# Side-chain changes in a minibinder against an ABM domain protein

A tryptophan on a loop, in the company of leucines and a proline, marks the site examined here on an ABM domain-containing protein from Sordariomycetes. The binder is a helical miniprotein of 84 residues. Every structure and effect described below is a computed prediction, and none has been checked at the bench.

Target sequence: MFVLVPLCDVPSREKSDRLLELIARIAPFTARSEPECRAYAWFRNAEDTDAVPGHWVRGIEVYETQEANRETHRAGEAYREFRAAVAAEGLLNGYPDMRFWRATGVGFLTRAPINMMADREATKNQYIIVQDLSPKQGAKSKVLDTLGSVVNSVESVSSVGSFWVLERENKEDGDDVIVFARFDCKNSYEAFMATDAGQTWKTVGDLCQAALTTTWTEAGIGFLGR

Starting binder: MAEKLVKGFSWPVRLAILDLKHKGDEKSKKFLEELEKLAKKYVEKGETKEALKEVLKELKKAYKKIFGSDYLASAVKESIKFIE

A model of the two together, with the target as the first chain:
Amino acid sequence: MFVLVPLCDVPSREKSDRLLELIARIAPFTARSEPECRAYAWFRNAEDTDAVPGHWVRGIEVYETQEANRETHRAGEAYREFRAAVAAEGLLNGYPDMRFWRATGVGFLTRAPINMMADREATKNQYIIVQDLSPKQGAKSKVLDTLGSVVNSVESVSSVGSFWVLERENKEDGDDVIVFARFDCKNSYEAFMATDAGQTWKTVGDLCQAALTTTWTEAGIGFLGR
Amino acid sequence: MAEKLVKGFSWPVRLAILDLKHKGDEKSKKFLEELEKLAKKYVEKGETKEALKEVLKELKKAYKKIFGSDYLASAVKESIKFIE
């Protein structure tokens, strides 16, 4: 499995809306016609901070092979229209974060397949956490162990639809870790963070040289799992 | 300003800067001040690829001085290759 967790520097709210409109045209085609794409979902920023402005957007994409992204997904008509519009309308400030990730074996992408495009009532309040972690030298295994303890508690918490721990696809590129977590609503996330498991999750930052947590809202775009 | 400079960096360096902005502690603020000084130097040197590479090397040194860590070394090396 080859995973992208794109972070897009978008210049304004209006351009963020336009970008997501174009992506919303891609997502149905990918769902119907790209069986090697196991997830394709895009989100709005839930916050507006100096570090990560509110008009930045983020996604998650999961492919069986790198070719399923580089050749099949990028060959689609809606994708090519999206790329043309990005260039012509200045929708991005430089390249998004397009590094490849892979599953560490800790956690899960989704409990069951979910389609944000079709299942609006079930999905409209979803609250997404993406955590970018850089473990201190020699601390990656302890980070994974600590997240494994959190995942053990998460398995019985039905309000958590995703809690997935990713590492660089090529280990030689670094020890970076991403956590992709999905709650049925913001209140569920806040309640979880108050539990012992949520407090354990907070301790991961003490093992890291850098730890950036960003929060995102569901935008009706895409699907997780098949 | 530093925003224009940062767009020339690879994402591992950019994410490190975003994390420091988010933390906002004394050491992070000190590093971000150094980044602003380097951004001014970058402009003074004509915003060339060579100036950008020099800034990245100085950024790695500033990080080590402030945090006592070679954390940025690999990310800076990758960013220098990205410029070329």

That tryptophan is the target's Trp56. In the starting model, binder Trp11 on helix 2 rests against it and against target Leu7, Pro96 and Asp97, while hydrogen bonding to the backbone of Tyr95 and Pro96. Farther along, helix 2 meets the target strand running from Gln209 to Leu212. Each trial makes one change to the baseline, meaning the best design so far, and is compared with it.

## Trial 1: K21G

Binder Lys21, on helix 2, lies against target Ala51. Replacing it with glycine is predicted to weaken binding greatly, and the variant cannot be placed reliably on the target. Glycine both removes the side chain and tends to destabilize helices, so either effect could be responsible. The starting design remains the baseline.

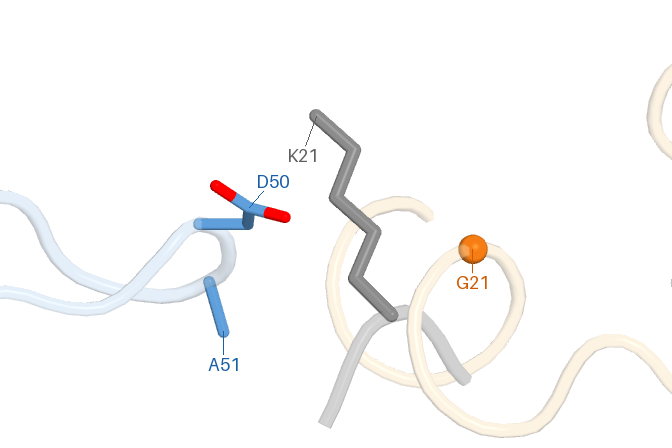
K21G beside target Asp50 and Ala51, with the old side chain in gray, the new one in orange and target residues in blue. Dashes in these pictures mark polar contacts in a single prediction; the text goes by what most predictions agree on, which may be fewer bonds.

## Trial 2: R14D

Arg14, also on binder helix 2, forms a salt bridge with target Asp9. Aspartate here brings a large predicted loss, so Arg14 stays. No dependable complex emerges, but the likely cause is that a pair of opposite charges becomes a pair of negative ones.

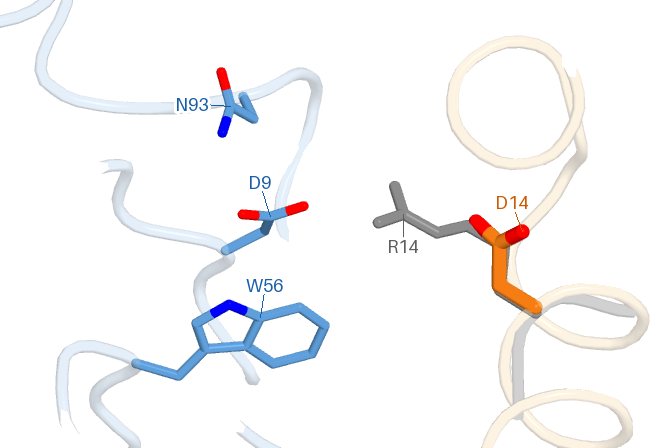
R14D overlaid on the earlier design's pose, near target Asp9, Trp56 and Asn93.

## Trial 3: L18K

Leu18 on binder helix 2 sits among target Ala51, Trp56 and Leu212. Lysine in its place is predicted to diminish binding sharply and is set aside. The variant's position on the target is uncertain. Presumably this nonpolar patch offers a charged amine little in return for the water it must shed.

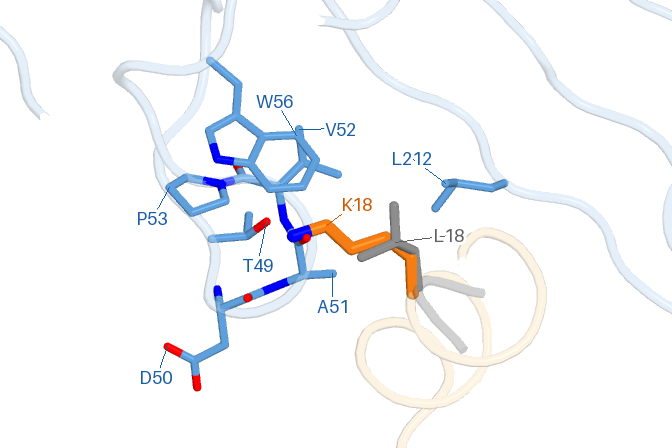
L18K superimposed on the earlier design's pose, among target residues including Ala51, Trp56 and Leu212.

## Trial 4: D19M

Binder Asp19, on helix 2, touches target Ala210 and hydrogen bonds to the backbone of Ala211. With methionine, predicted binding is essentially unchanged, and the baseline stands.

Met19 gives up the hydrogen bond and spreads over target Asp132, Ala210, Ala211 and Leu212. Elsewhere, binder Leu15 reaches Asp132, and binder Arg14 and Ser74 gain hydrogen bonds to the target backbone. However, binder Leu18 leaves Ala51 and Leu212, and binder Lys23 loses its bond to the Gln209 backbone. These exchanges may simply cancel.

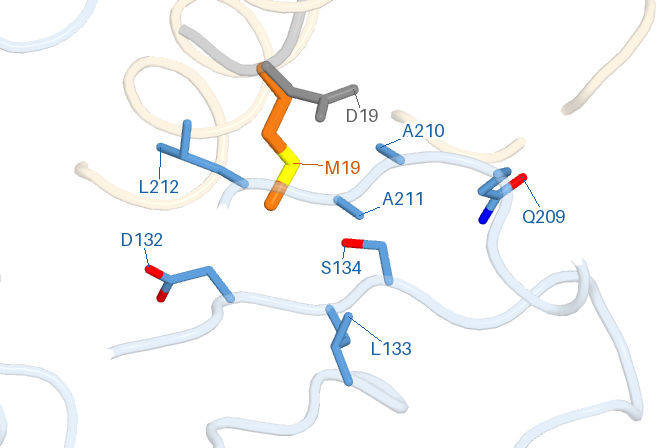
D19M with target Asp132 to Ser134 and Gln209 to Leu212.

## Trial 5: F82E

Phe82, on binder helix 5, only grazes target Tyr95. Changing it to glutamate is predicted to strengthen binding greatly, and F82E enters the baseline.

Glu82 has no lasting contact with the target, so the interface does not explain the result. One possibility is that a polar side chain suits this peripheral position better than a greasy ring, favoring the binder's fold or a single way of docking.

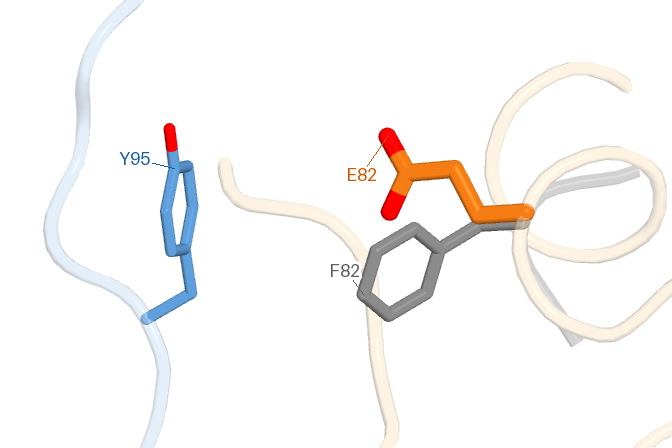
F82E with target Tyr95.

## Trial 6: D19Y

In the new baseline, binder Asp19 still meets target Ala210 and bonds to the Ala211 backbone. Tyrosine gives a predicted gain, and D19Y is carried forward.

Tyr19 lacks that hydrogen bond but lies along target Ala210, Ala211 and Leu212. Methionine reaches these residues too, without benefit, so nonpolar contact alone seems insufficient. A flat, rigid ring may cover the small alanines better, although the two changes are made on different baselines.

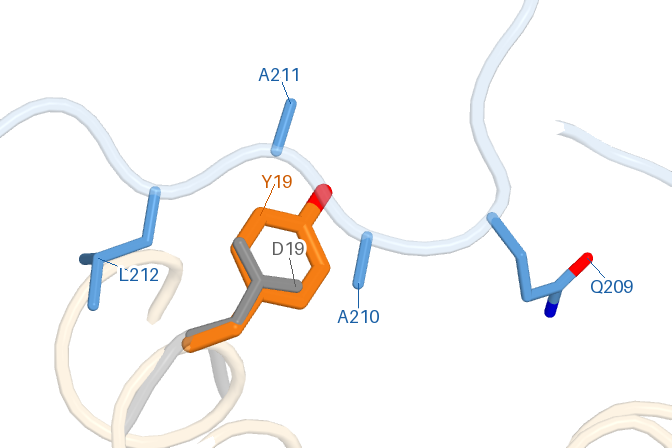
D19Y alongside target Gln209, Ala210, Ala211 and Leu212.

## Trial 7: K7R

Lys7 on binder helix 1 leans against target Asn93. Arginine at this position is predicted to boost binding, and K7R joins the baseline.

Arg7 keeps the Asn93 contact and adds a salt bridge to target Asp9, which is also the partner of binder Arg14. Since the charge is the same as before, the advantage probably comes from arginine's longer reach and its broad guanidinium group, which pairs well with a carboxylate.

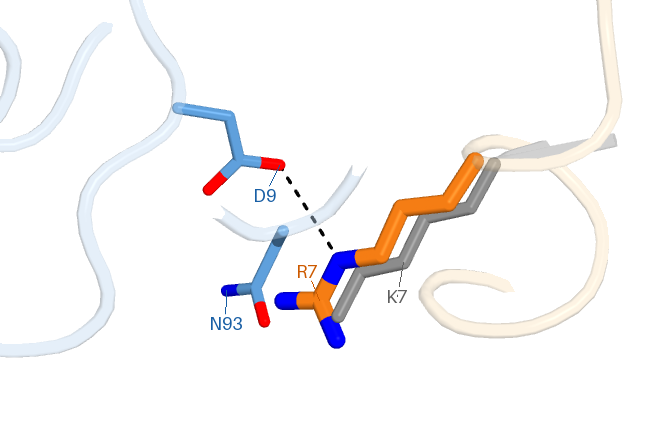
K7R with target Asp9 and Asn93.

## Trial 8: L18K

Binder Leu18 now contacts target Trp56 and Leu212, and lysine is tried on this updated background. The result is again a large predicted loss, and leucine is retained.

This time the contacts can be read. Lys18 touches Ala51 and Trp56 and hydrogen bonds to the Ala51 backbone, but it misses Leu212, and binder Leu15 parts from target Asp132. The new polar bond apparently cannot replace leucine's nonpolar fit between Trp56 and Leu212.

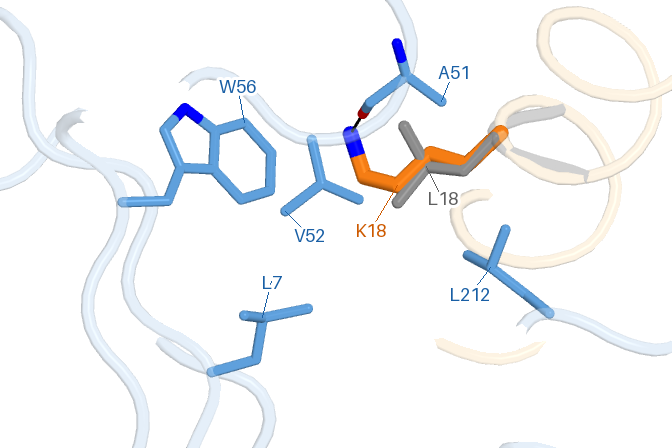
L18K among target Leu7, Ala51, Val52, Trp56 and Leu212.

## Trial 9: E82N

Glu82 on binder helix 5 has no regular partner on the target. Asparagine leaves predicted binding about level, so glutamate stays. Asn82 likewise makes no persistent contact. Because a neutral polar residue serves as well as an acidic one, the predicted gain from F82E probably owes more to removing phenylalanine than to adding charge.

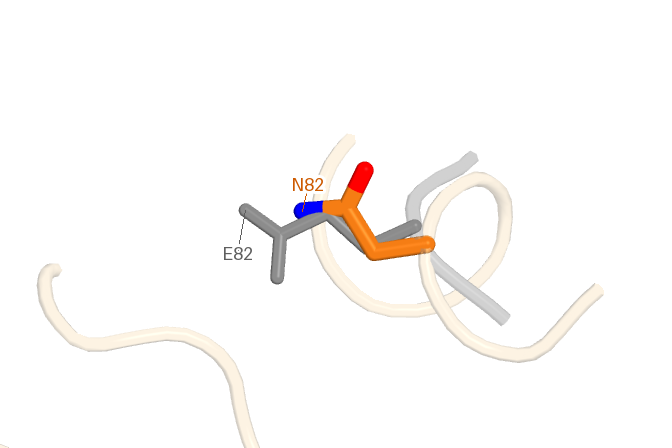
E82N, with no target residue near enough to be drawn.

## Trial 10: Y71F

Tyr71, in a binder loop, rests on target Ser134, Gln209 and Ala210 and hydrogen bonds to Ser134. Phenylalanine, which lacks only the hydroxyl, makes no appreciable difference to predicted binding, and the baseline keeps tyrosine. Phe71 covers the same residues without the hydrogen bond, suggesting that the bond contributes little.

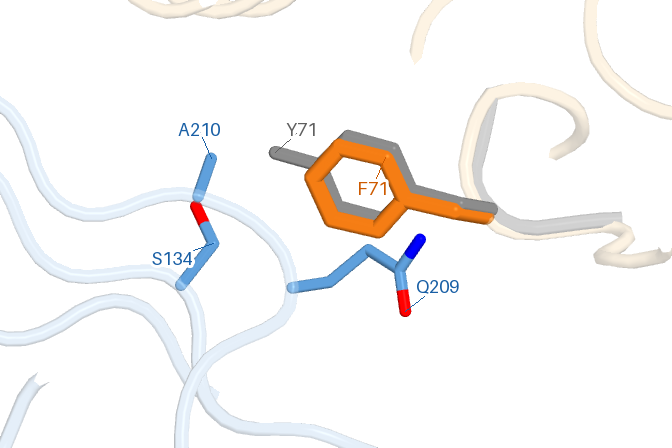
Y71F with target Ser134, Gln209 and Ala210.

## Trial 11: P12F

Pro12, early in binder helix 2, sits against target Arg99. Phenylalanine is predicted to weaken binding severely and is not adopted.

Phe12 contacts target Asp176 and no longer meets Arg99. The ring may be too bulky for the space proline occupies. Proline also often suits the first turn of a helix, so its hold on the backbone next to binder Trp11 may matter.

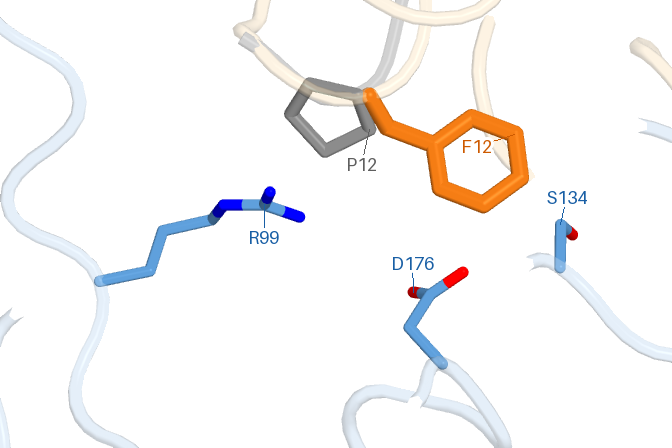
P12F with target Arg99, Ser134 and Asp176.

## Trial 12: Y63L

From binder helix 4, Tyr63 hydrogen bonds to target Gln209. A predicted loss follows the change to leucine, so Tyr63 remains.

Leu63, shorter and without a polar tip, falls out of regular contact. Binder Tyr71 leaves target Ser134 and bonds to the Gln209 backbone, binder Leu72 meets Gln209, and binder Trp11 loses touch with target Trp56. Tyr63 may therefore help seat the whole binder, beyond supplying its own bond.

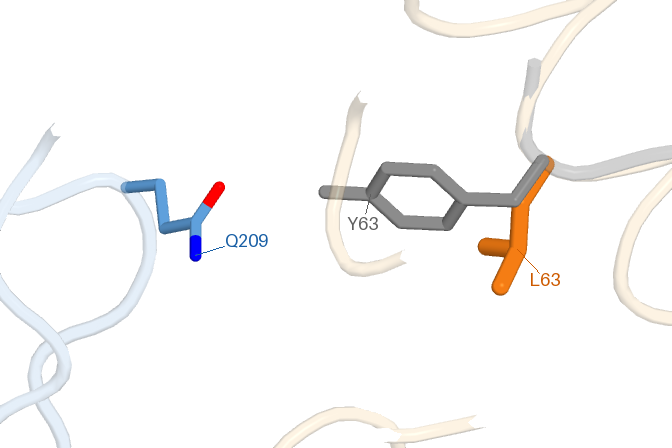
Y63L with target Gln209.

## Trial 13: Y71W

Binder Tyr71, which covers target Ser134, Gln209 and Ala210, is exchanged for the larger tryptophan. Predicted binding holds about steady, and the baseline is unaltered.

Trp71 touches the same residues and also hydrogen bonds to Ser134, while binder Leu15 loses contact with target Asp132. This loop position seems to have room for a bigger ring without drawing any net benefit from it.

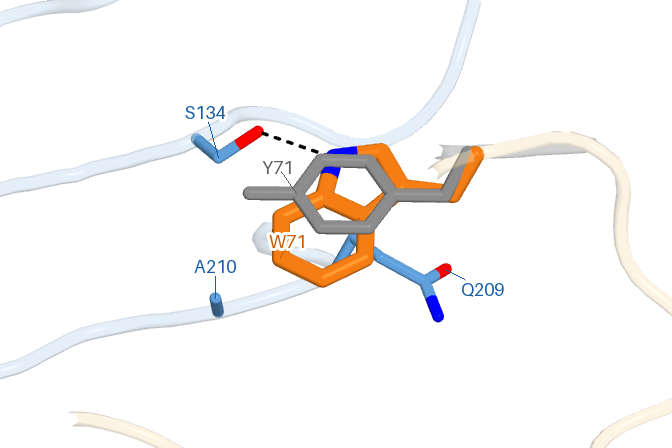
Y71W beside target Ser134, Gln209 and Ala210.

## Trial 14: L15P

Leu15, within binder helix 2, touches target Asp132. Proline here is predicted to diminish binding drastically, and leucine is kept.

The variant has no trustworthy bound arrangement. Losing the Asp132 contact is unlikely to be the whole reason, since Y71W loses it at no evident cost. More probably proline, which lacks a backbone amide hydrogen, distorts the helix that carries most of the interface.

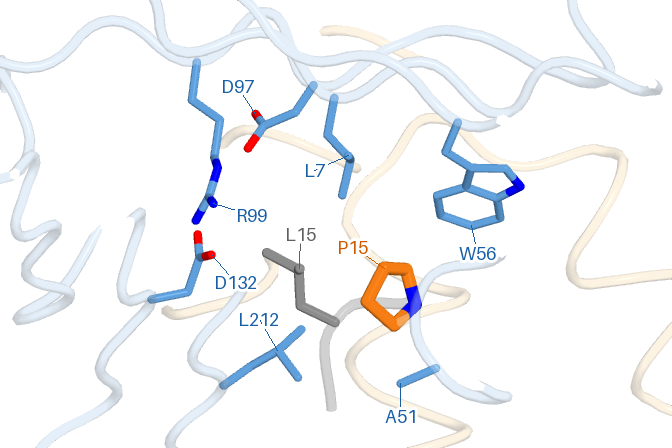
L15P among target residues including Trp56, Arg99, Asp132 and Leu212.

## Trial 15: L18F

Binder Leu18, lying against target Trp56 and Leu212, becomes phenylalanine. This change is predicted to weaken binding, though less than lysine does, and it is dropped.

Phe18 keeps both partners and extends to target Val52 and Pro53, but binder His22 loses its contact with Leu212. The ring may crowd the patch and prop up the next turn of the helix. Together with the lysine trials, this suggests that both size and nonpolar character matter here.

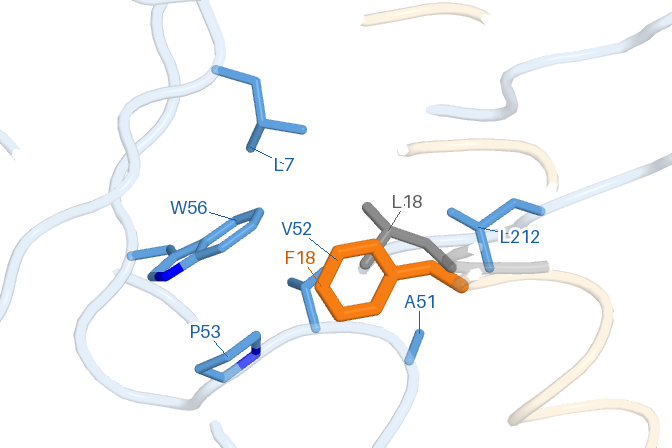
L18F among target residues including Val52, Pro53, Trp56 and Leu212.

## Trial 16: Y71L

Leucine replaces binder Tyr71, the loop residue spanning target Ser134, Gln209 and Ala210. The outcome is a predicted loss, leaving tyrosine in place.

Leu71 still touches Ser134 and Gln209 but has neither the hydrogen bond nor the Ala210 contact. Phenylalanine manages without that bond, so the likelier deficit is the broad aromatic face, with which tyrosine, phenylalanine and tryptophan all reach Ala210.

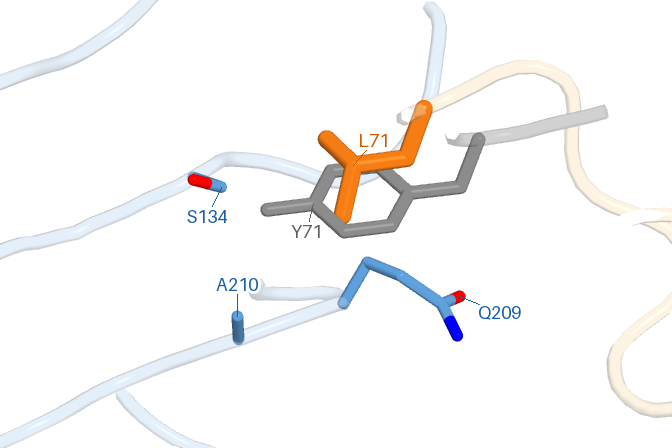
Y71L near target Ser134, Gln209 and Ala210.

## Trial 17: R7G

Arg7 on binder helix 1 pairs with target Asp9 and lies against Asn93. Glycine is predicted to diminish binding, so arginine stays.

Gly7 merely brushes target Asn93 and Gly94, and a new hydrogen bond from binder Arg14 to the Asn93 backbone does not appear to compensate. The result fits a useful role for the Arg7 salt bridge, although glycine may also loosen helix 1.

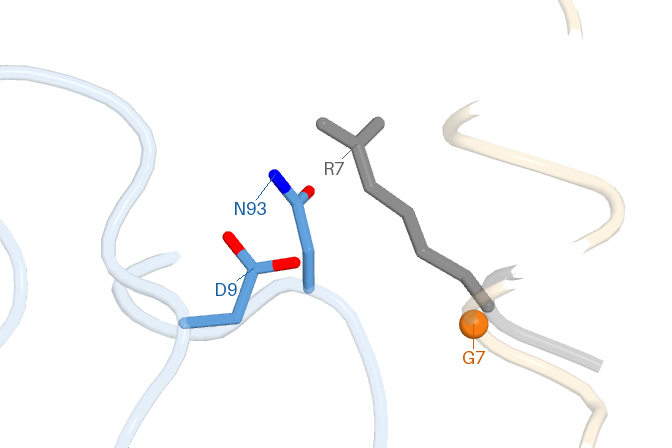
R7G beside target Asp9 and Asn93.

## Trial 18: S69R

Ser69, in a binder loop, makes only glancing contact with target Gln209. Arginine produces a predicted loss and is not carried forward.

Arg69 is just as marginal a contact, while binder Tyr63 loses its hydrogen bond to Gln209. The longer side chain may disturb that bond, which also disappears with Y63L, without offering anything in exchange.

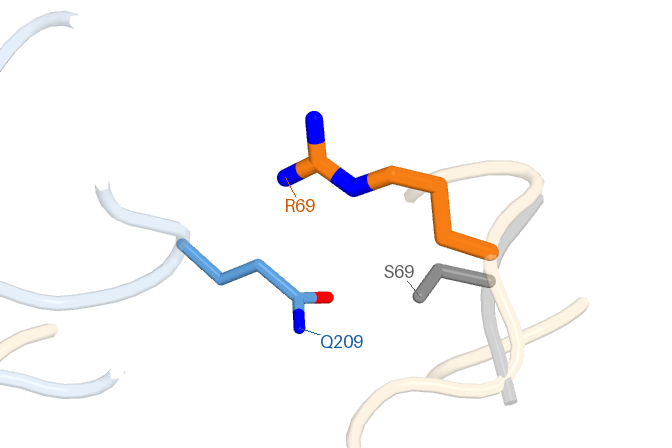
S69R with target Gln209.

## The resulting design

The best design overall carries K7R, D19Y and F82E, which together give a large predicted gain in binding over the start. Its interface is modelled with confidence.

Final binder: MAEKLVRGFSWPVRLAILYLKHKGDEKSKKFLEELEKLAKKYVEKGETKEALKEVLKELKKAYKKIFGSDYLASAVKESIKEIE

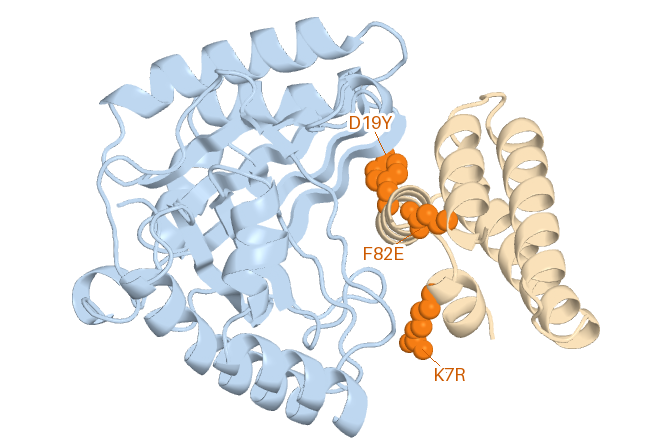
The whole final complex, with the target in pale blue, the binder in pale orange and the side chains that differ from the start as orange spheres.

## What this target wants from a binder

The predictions favor an intact helix 2 as the core of the interface. Binder Trp11 contacts the patch around target Trp56, though no trial tests its contribution. Position 18 does best with leucine, nonpolar and moderate in size, against target Trp56 and Leu212, and position 19 with tyrosine along target Ala210 to Leu212. Binder Pro12, Leu15 and Lys21 are each preferred to the one alternative tried.

Around that core, the models favor arginines at binder positions 7 and 14 to pair with target Asp9, a tyrosine at 63 to hydrogen bond with target Gln209, and an aromatic ring at 71 to cover target Ser134, Gln209 and Ala210. At binder position 82, a polar residue is preferred to phenylalanine even without a target partner.

The changes to avoid, because they are predicted to weaken binding, are glycine at 7 or 21, proline at 15, an acidic residue at 14, lysine at 18, a bulky ring at 12 or 18, leucine at 63 or 71, and arginine at 69.